# A nanobody against a BlaI/MecI/CopY family regulator

The site on this BlaI/MecI/CopY family transcriptional regulator from Gammaproteobacteria posed a problem of mixed chemistry. Its strands, loops and helices interspersed a few nonpolar side chains with glutamines, lysines and glutamates. A binder had to find surfaces to pack against while replacing the water around the polar groups it covered.

Target sequence: MQLTNPELEILKLLWKEQPLTAKEIHTQLSGTVNWSYSSTRKTLERMGEKKLVSISLQENKNIYATKVSKVATLAKFAQDFAKRVLEIDGPIPAAMFTGSQILEKEEVEELEQLLNNAKRKKQSQ

Starting nanobody: EVQLVESGGGLVQTGDSLRLSCAASGSPISRYTLAWFRQAPGKQRELVARVSKSGKTYYADFAKVRFTISRDTAKQTVYLQMSSLRPEDTAVYYCAVYGQSGAYWGQGTQVTVSS

Backbone model:
Amino acid sequence: MQLTNPELEILKLLWKEQPLTAKEIHTQLSGTVNWSYSSTRKTLERMGEKKLVSISLQENKNIYATKVSKVATLAKFAQDFAKRVLEIDGPIPAAMFTGSQILEKEEVEELEQLLNNAKRKKQSQ
Amino acid sequence: EVQLVESGGGLVQTGDSLRLSCAASGSPISRYTLAWFRQAPGKQRELVARVSKSGKTYYADFAKVRFTISRDTAKQTVYLQMSSLRPEDTAVYYCAVYGQSGAYWGQGTQVTVSS
């Protein structure tokens, strides 16, 4: 199941600070994507159907939180990009993650281990 | 990932105070938003309070004056201090963590407030 770019942007907001209302999400997105509020709500509804976010009620308003792991989701993106776009079949270099604004050092280490452990298990067979 | 165990519930009288505790194990709680929810018989589960990773708090309207959420990241524990308890506060109280893969819930602790 693939994420669209808007879906990923919403997840990046929620991984940083969650839960959020649709209005809070829309306000933070307006600097990144050029959408109507209606588009933001429709995207969030679809993300709920895809099990990407959970939806709860907070005093008459829906609030949204993630249902997918940040590190695992980003690892899948990195693996797909490296393999399909860059045609890399070896280990993904650590420099790929340098300067990230969304990953903490512990998360970068975890991400690298996920990517490298998958390659080592495959090679040792 | 994160396991949660609530404690501190019980039977109390109107006007009493009660402190709920939620012990966490697994991942450090400083990485997550922490919350208390409650569910009365026959009603839907509702948010009581939450505290974000940065320490910002939110309270439901019924809780804003009477309840306080706090955390002790060194002890891996989140608290709900309840004061001026009323019979309508009778519910099972659940501790929750907004994890990266979804929410983790405790088993709940019963609070019963007699009139």

All structures and binding effects here were predicted by a model, and none is an experimental finding. Numbering runs sequentially along each chain, not by an antibody scheme, and residues belong to the nanobody unless marked as the target's. Each mutant was built on and compared with the baseline, the best design up to that point.

## Y59I

Y59 in CDR2 only grazed target E59. Were the binder to take on Y59I, the predicted result would be essentially no change in binding. Isoleucine made no steady contact, suggesting that the ring had contributed little. The baseline kept Y59.

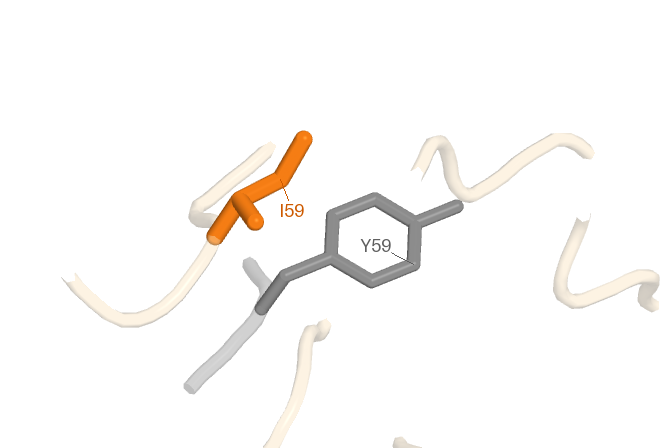
Y59I, with no target residue near enough to draw; close-ups show old side chains in gray, new ones in orange and target residues in blue. Each close-up shows one of several predicted models, with close polar atoms joined by dashes; the text follows the consensus of the predictions, so the two can differ.

## Y58T+Q100F+S101E

Y58 in CDR2 packed against target Q58 and hydrogen-bonded to target E59. In CDR3, Q100 bonded through its backbone to target T66 and V68, lay against target K70 and hydrogen-bonded to target E107, while S101 brushed target residues 66–69.

Incorporating Y58T+Q100F+S101E was predicted to reduce affinity sharply. No reliable pose emerged, and the mutant was dropped. Losing polar contacts and adding an acid near target glutamates were plausible costs, but could not be separated.

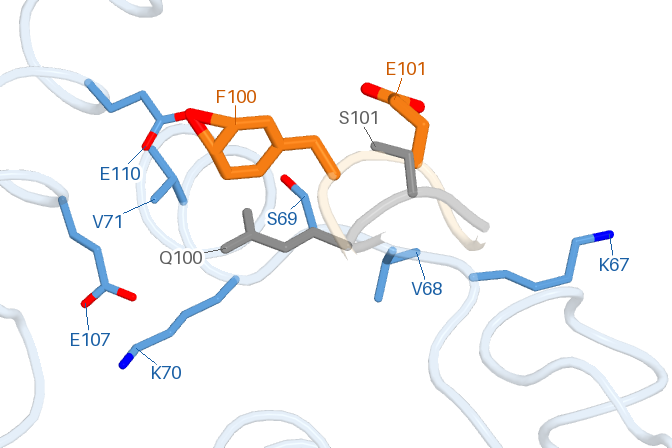
Q100F+S101E near target V68, K70, E107 and E110.

## G102N

G102 in CDR3 lay lightly against target T66 and K67. For the G102N variant, predicted affinity relative to the baseline fell. The model could not place this mutant with confidence, so the cause remained unclear. Glycine stayed.

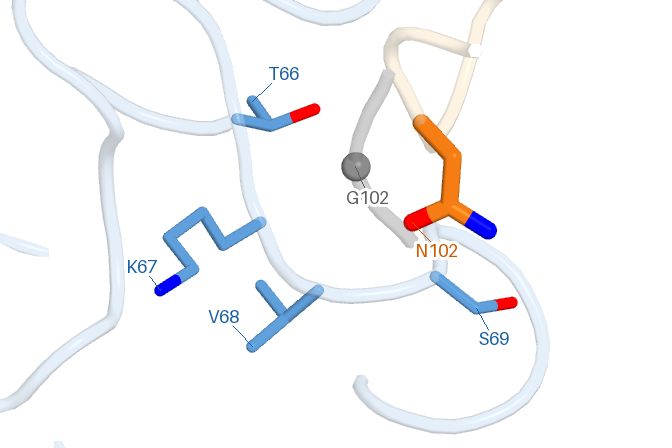
G102N beside target T66, K67, V68 and S69.

## R31L+S52G+G99S

All three original residues made marginal contacts: R31 in CDR1 with target E106, S52 in CDR2 with target E17, and G99 in CDR3 with target Q18 and T66. With R31L+S52G+G99S, the expected result was a loss of binding. There was no dependable pose to explain it, and none of the mutations was kept.

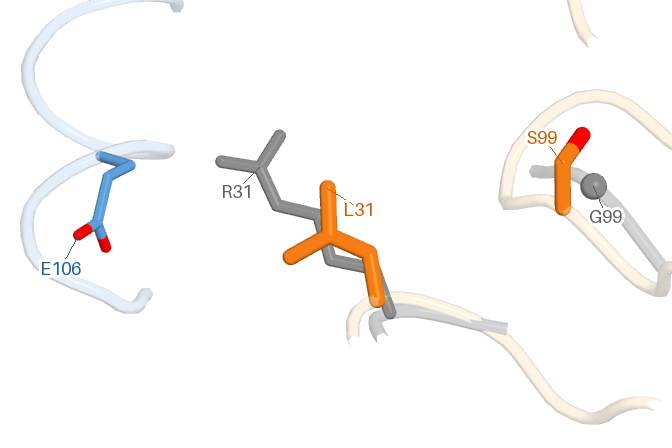
R31L+G99S, with target E106.

## Q100I

This mutation changed only Q100, whose contacts ran from target T66 and V68 to K70 and E107. Incorporating Q100I reduced the computed affinity and left the pose uncertain. Isoleucine could not supply the side-chain hydrogen bond to target E107, which may have mattered in the starting arrangement. The baseline was unchanged.

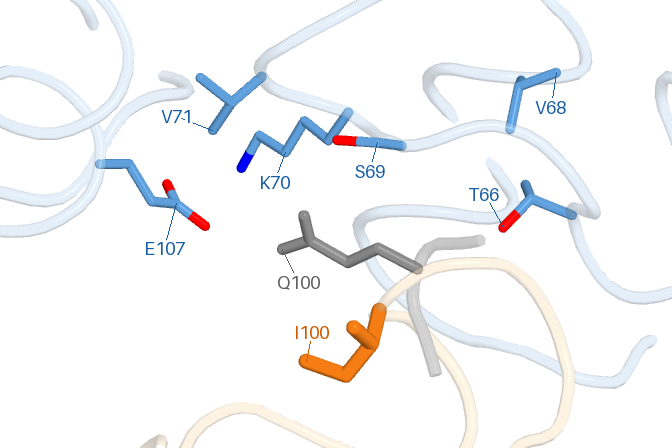
Q100I among target T66, V68, K70 and E107.

## Y98F

Y98 in CDR3 rested on target Q18, P19 and A65. For the Y98F variant, predicted affinity rose, and this mutant became the baseline.

Phenylalanine covered the same residues, perhaps sparing the cost of burying a hydroxyl on a largely nonpolar patch. The framework also gained contacts: Q44 packed against target L57, and R45 hydrogen-bonded to target S56 and, backbone to backbone, to target L57. T33 in CDR1 lost its bond to the target Q18 backbone, so the effect extended beyond the ring.

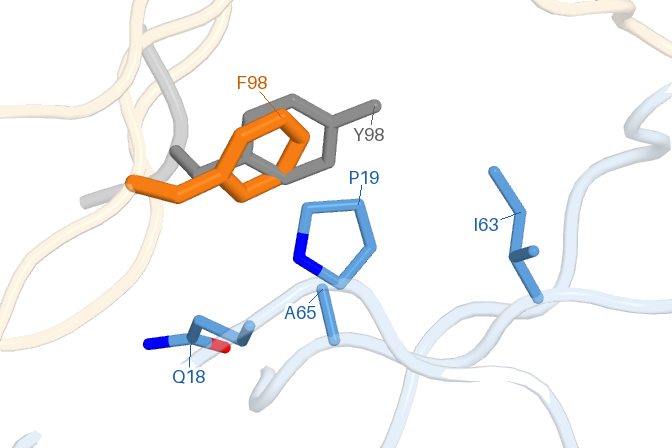
Y98F against target Q18, P19, I63 and A65.

## A103L

A103 in CDR3 had slight contact with target Q18, A65 and T66. Were the binder to take on A103L, the modelled result would be weaker binding.

Leucine merely skimmed target S56 and S54, and the pose shifted. T33 gained contacts with target Q18 and P19, and Y58 bonded to target E59, but framework F37, Q44 and R45 lost contacts with target I63, L57 and S56, respectively. That trade was apparently unfavorable, and alanine stayed.

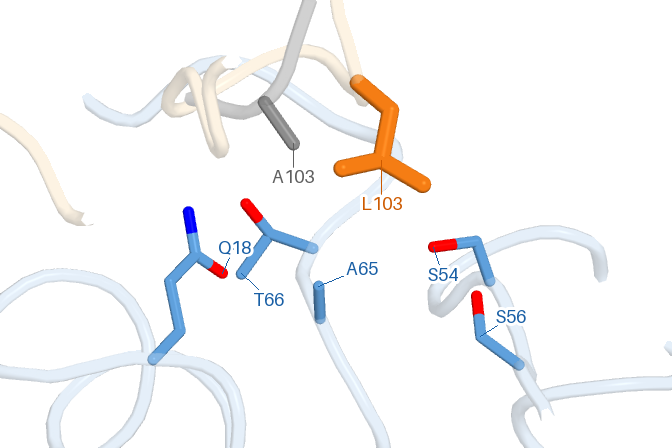
A103L near target Q18, S54, S56, A65 and T66.

## F98L

The F98 ring spanned target Q18, P19 and A65. Incorporating F98L left predicted affinity about the same. Leucine no longer packed against target A65, but covering the other two residues seemed sufficient in this setting. The baseline retained F98.

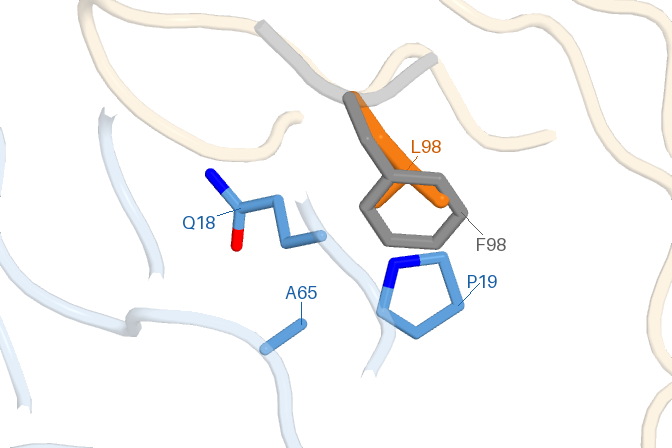
F98L against target Q18, P19 and A65.

## Q100T+S101R+A103P

In this baseline, Q100 only brushed target W15, K70, E104 and E107. S101 shared a backbone hydrogen bond with target K70, and A103 grazed target Q18, A65 and T66. For the Q100T+S101R+A103P variant, computed affinity fell steeply, and it was set aside.

The new contacts did not explain the loss. T100 packed against target W15 and K70 and bonded to the latter's backbone, while R101 lay on target S69 and formed a salt bridge with target E110. P103 hardly touched the target, though its rigid backbone may have strained CDR3.

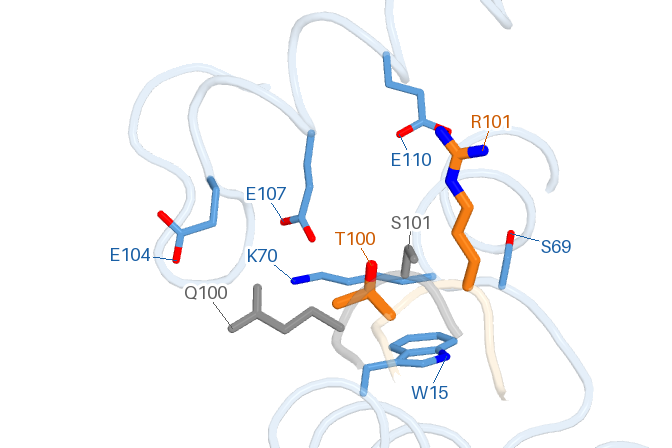
Q100T+S101R near target W15, S69, K70 and E110.

## F98S

F98S put a small polar residue in place of the ring on target Q18, P19 and A65. The predicted result was a severe loss of binding, with no reliable pose. Serine was probably too small and polar to cover the patch, and F98 stayed.

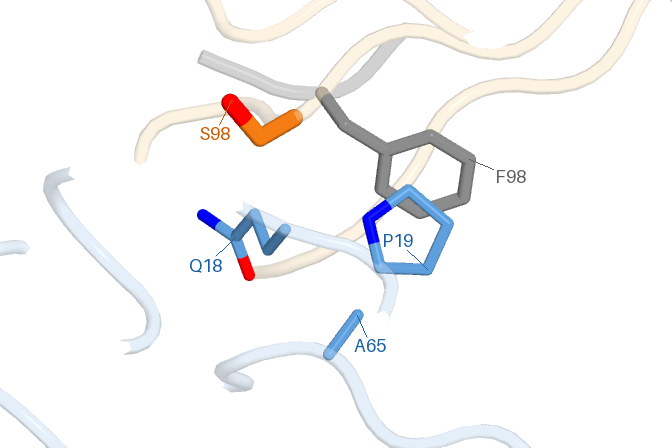
F98S facing target Q18, P19 and A65.

## F98I

F98I offered the same target patch a branched nonpolar side chain. Incorporating it greatly reduced modelled affinity, left the pose unresolved and did not displace the baseline. Since its isomer leucine had been tolerated, shape probably mattered: isoleucine branches next to the backbone and may have fitted poorly.

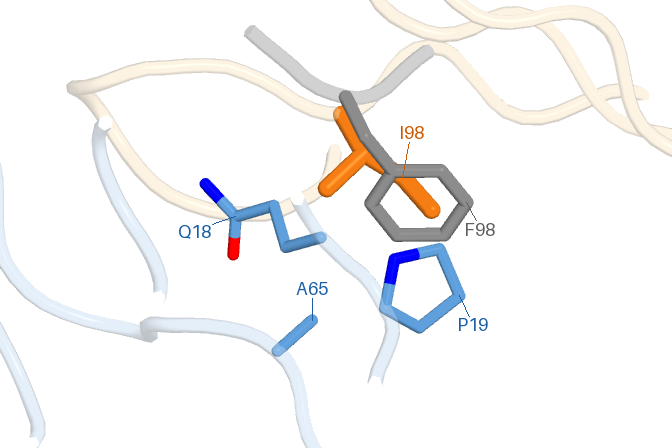
F98I facing target Q18, P19 and A65.

## G102I

G102 now made faint contact with target Q18 and T66. For the G102I variant, predicted affinity stayed roughly level, and glycine was retained.

Isoleucine packed against target K67 and V68, and the S101 backbone gained hydrogen bonds to target Q18 and T66, all without clear benefit. There was evidently room for a side chain here, although asparagine had fared worse on the starting design.

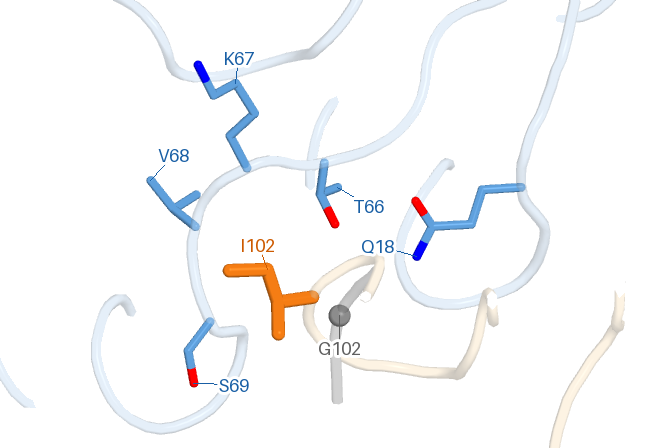
G102I near target Q18, T66, K67 and V68.

## Y58H+F98H+Q100N

Y58 lay against target Q58, F98 covered target Q18, P19 and A65, and Q100 skimmed the area around target W15 and K70. Were the binder to take on Y58H+F98H+Q100N, the expected result would be a large loss of binding.

H58 kept only light contact with target Q58 and E59, while H98 and N100 touched the same residues as their predecessors. Weaker packing at 58 and a more polar ring at 98 could both have contributed. None of the mutations was carried forward.

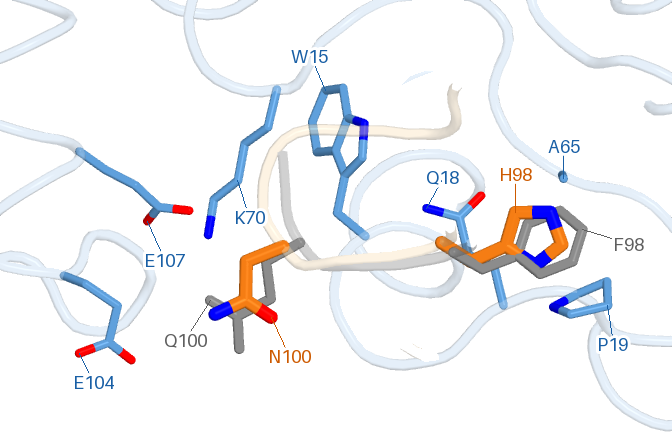
F98H+Q100N near target W15, Q18, P19, A65 and K70.

## Y58R

Y58R altered only the CDR2 ring that packed against target Q58. Incorporating it lowered predicted affinity. Arginine scarcely touched that glutamine and formed no salt bridge with neighboring target E59. The broad tyrosine ring seemed the better partner and was kept.

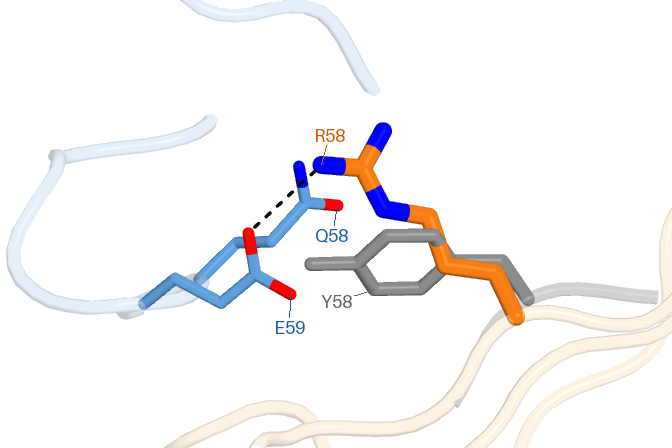
Y58R beside target Q58 and E59.

## S101R

S101 was linked to target K70 by a hydrogen bond between their backbones. For the S101R variant, computed affinity rose, making it the new baseline.

Arginine preserved that bond, packed against target E107 and formed salt bridges with target E107 and E110. Its length and positive charge likely suited these acids on one face of a helix. The gain also cast suspicion on the other mutations in Q100T+S101R+A103P, or on their combination.

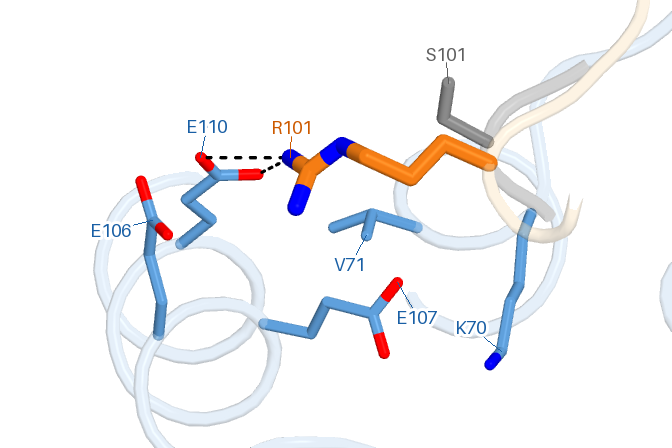
S101R with target K70, E106, E107 and E110.

## G99T+Q100T+A103L

The G99 backbone hydrogen-bonded to target Q18. Q100 grazed target W15, K70 and E104, and A103 grazed target Q18, A65 and T66. With G99T+Q100T+A103L, the predicted result was an improvement in binding, and all three mutations entered the baseline.

T99 kept the backbone bond, T100 packed against target W15 and K70 and bonded to the K70 backbone, and L103 brushed target S54, S56 and T66. The pose shifted: T33, R50 and Y58 gained contacts with target Q18, P19 and Q58, respectively. Meanwhile, R45 lost its bonds to target S56 and L57, and D61 its packing on target E59. The benefit could not be assigned to one mutation, especially as A103L alone had been unfavorable on an earlier baseline.

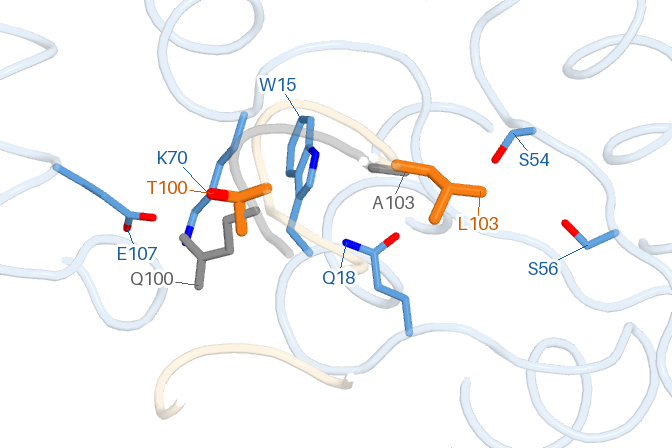
Q100T+A103L near target W15, S54, S56 and K70, with the old binder laid onto the new pose.

## F98L

F98, now followed by T99, T100 and R101, still covered target Q18, P19 and A65. Incorporating F98L was predicted to reduce affinity drastically, and no trustworthy pose remained. The mutation had been neutral earlier, so the remodelled loop may have depended more on the full ring. F98 stayed.

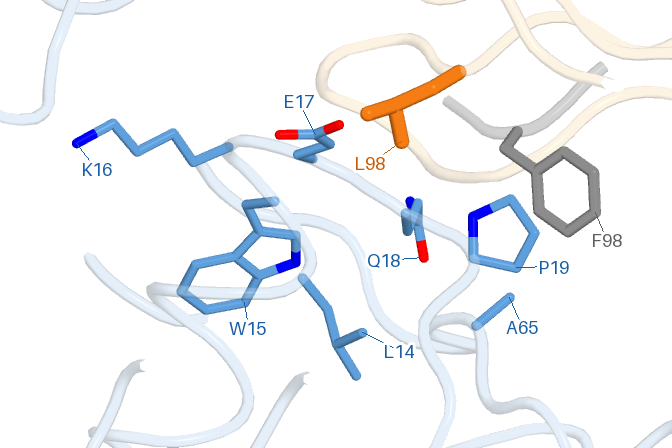
F98L near target W15, Q18, P19 and A65.

## The resulting design and what the site wants

The best design carried Y98F+G99T+Q100T+S101R+A103L. Its interface was confidently modelled, and its predicted binding was far better than the starting nanobody's.

Final sequence: EVQLVESGGGLVQTGDSLRLSCAASGSPISRYTLAWFRQAPGKQRELVARVSKSGKTYYADFAKVRFTISRDTAKQTVYLQMSSLRPEDTAVYYCAVFTTRGLYWGQGTQVTVSS

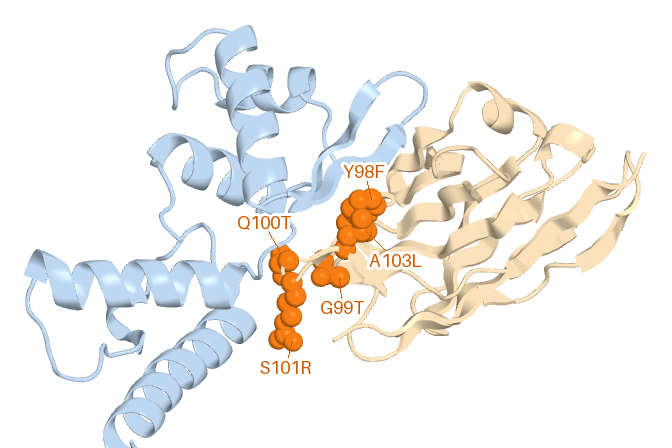
The final complex, with the target in pale blue, the binder in pale orange and mutated side chains as orange spheres.

The predictions favored a nonpolar aromatic ring at 98 over target Q18, P19 and A65, and a long, positively charged side chain at 101 reaching target E110. Between them, T99 and T100 made backbone bonds to target Q18 and K70, with T100 also packing against target W15. These threonines and L103 were supported only as a set.

Outside CDR3, the model favored tyrosine at 58, packing against target Q58 and hydrogen-bonding to target Q58 and E59. T33 and R50 flanked target P19, and framework F37, Q44, E46, L47, A60 and D61 lined target residues 56–59. The contributions of those residues went untested, including that of D61, which sat close to the like charge of target E59.

The predictions argued against serine or isoleucine at 98, arginine at 58 and, on the starting design, isoleucine at 100 or asparagine at 102. Glutamate at 101 and proline at 103 remained suspect, having appeared only in unfavorable combinations. Leucine at 98 was tolerated in one baseline but not in the final one, so CDR3 mutations were best judged together with their neighbors.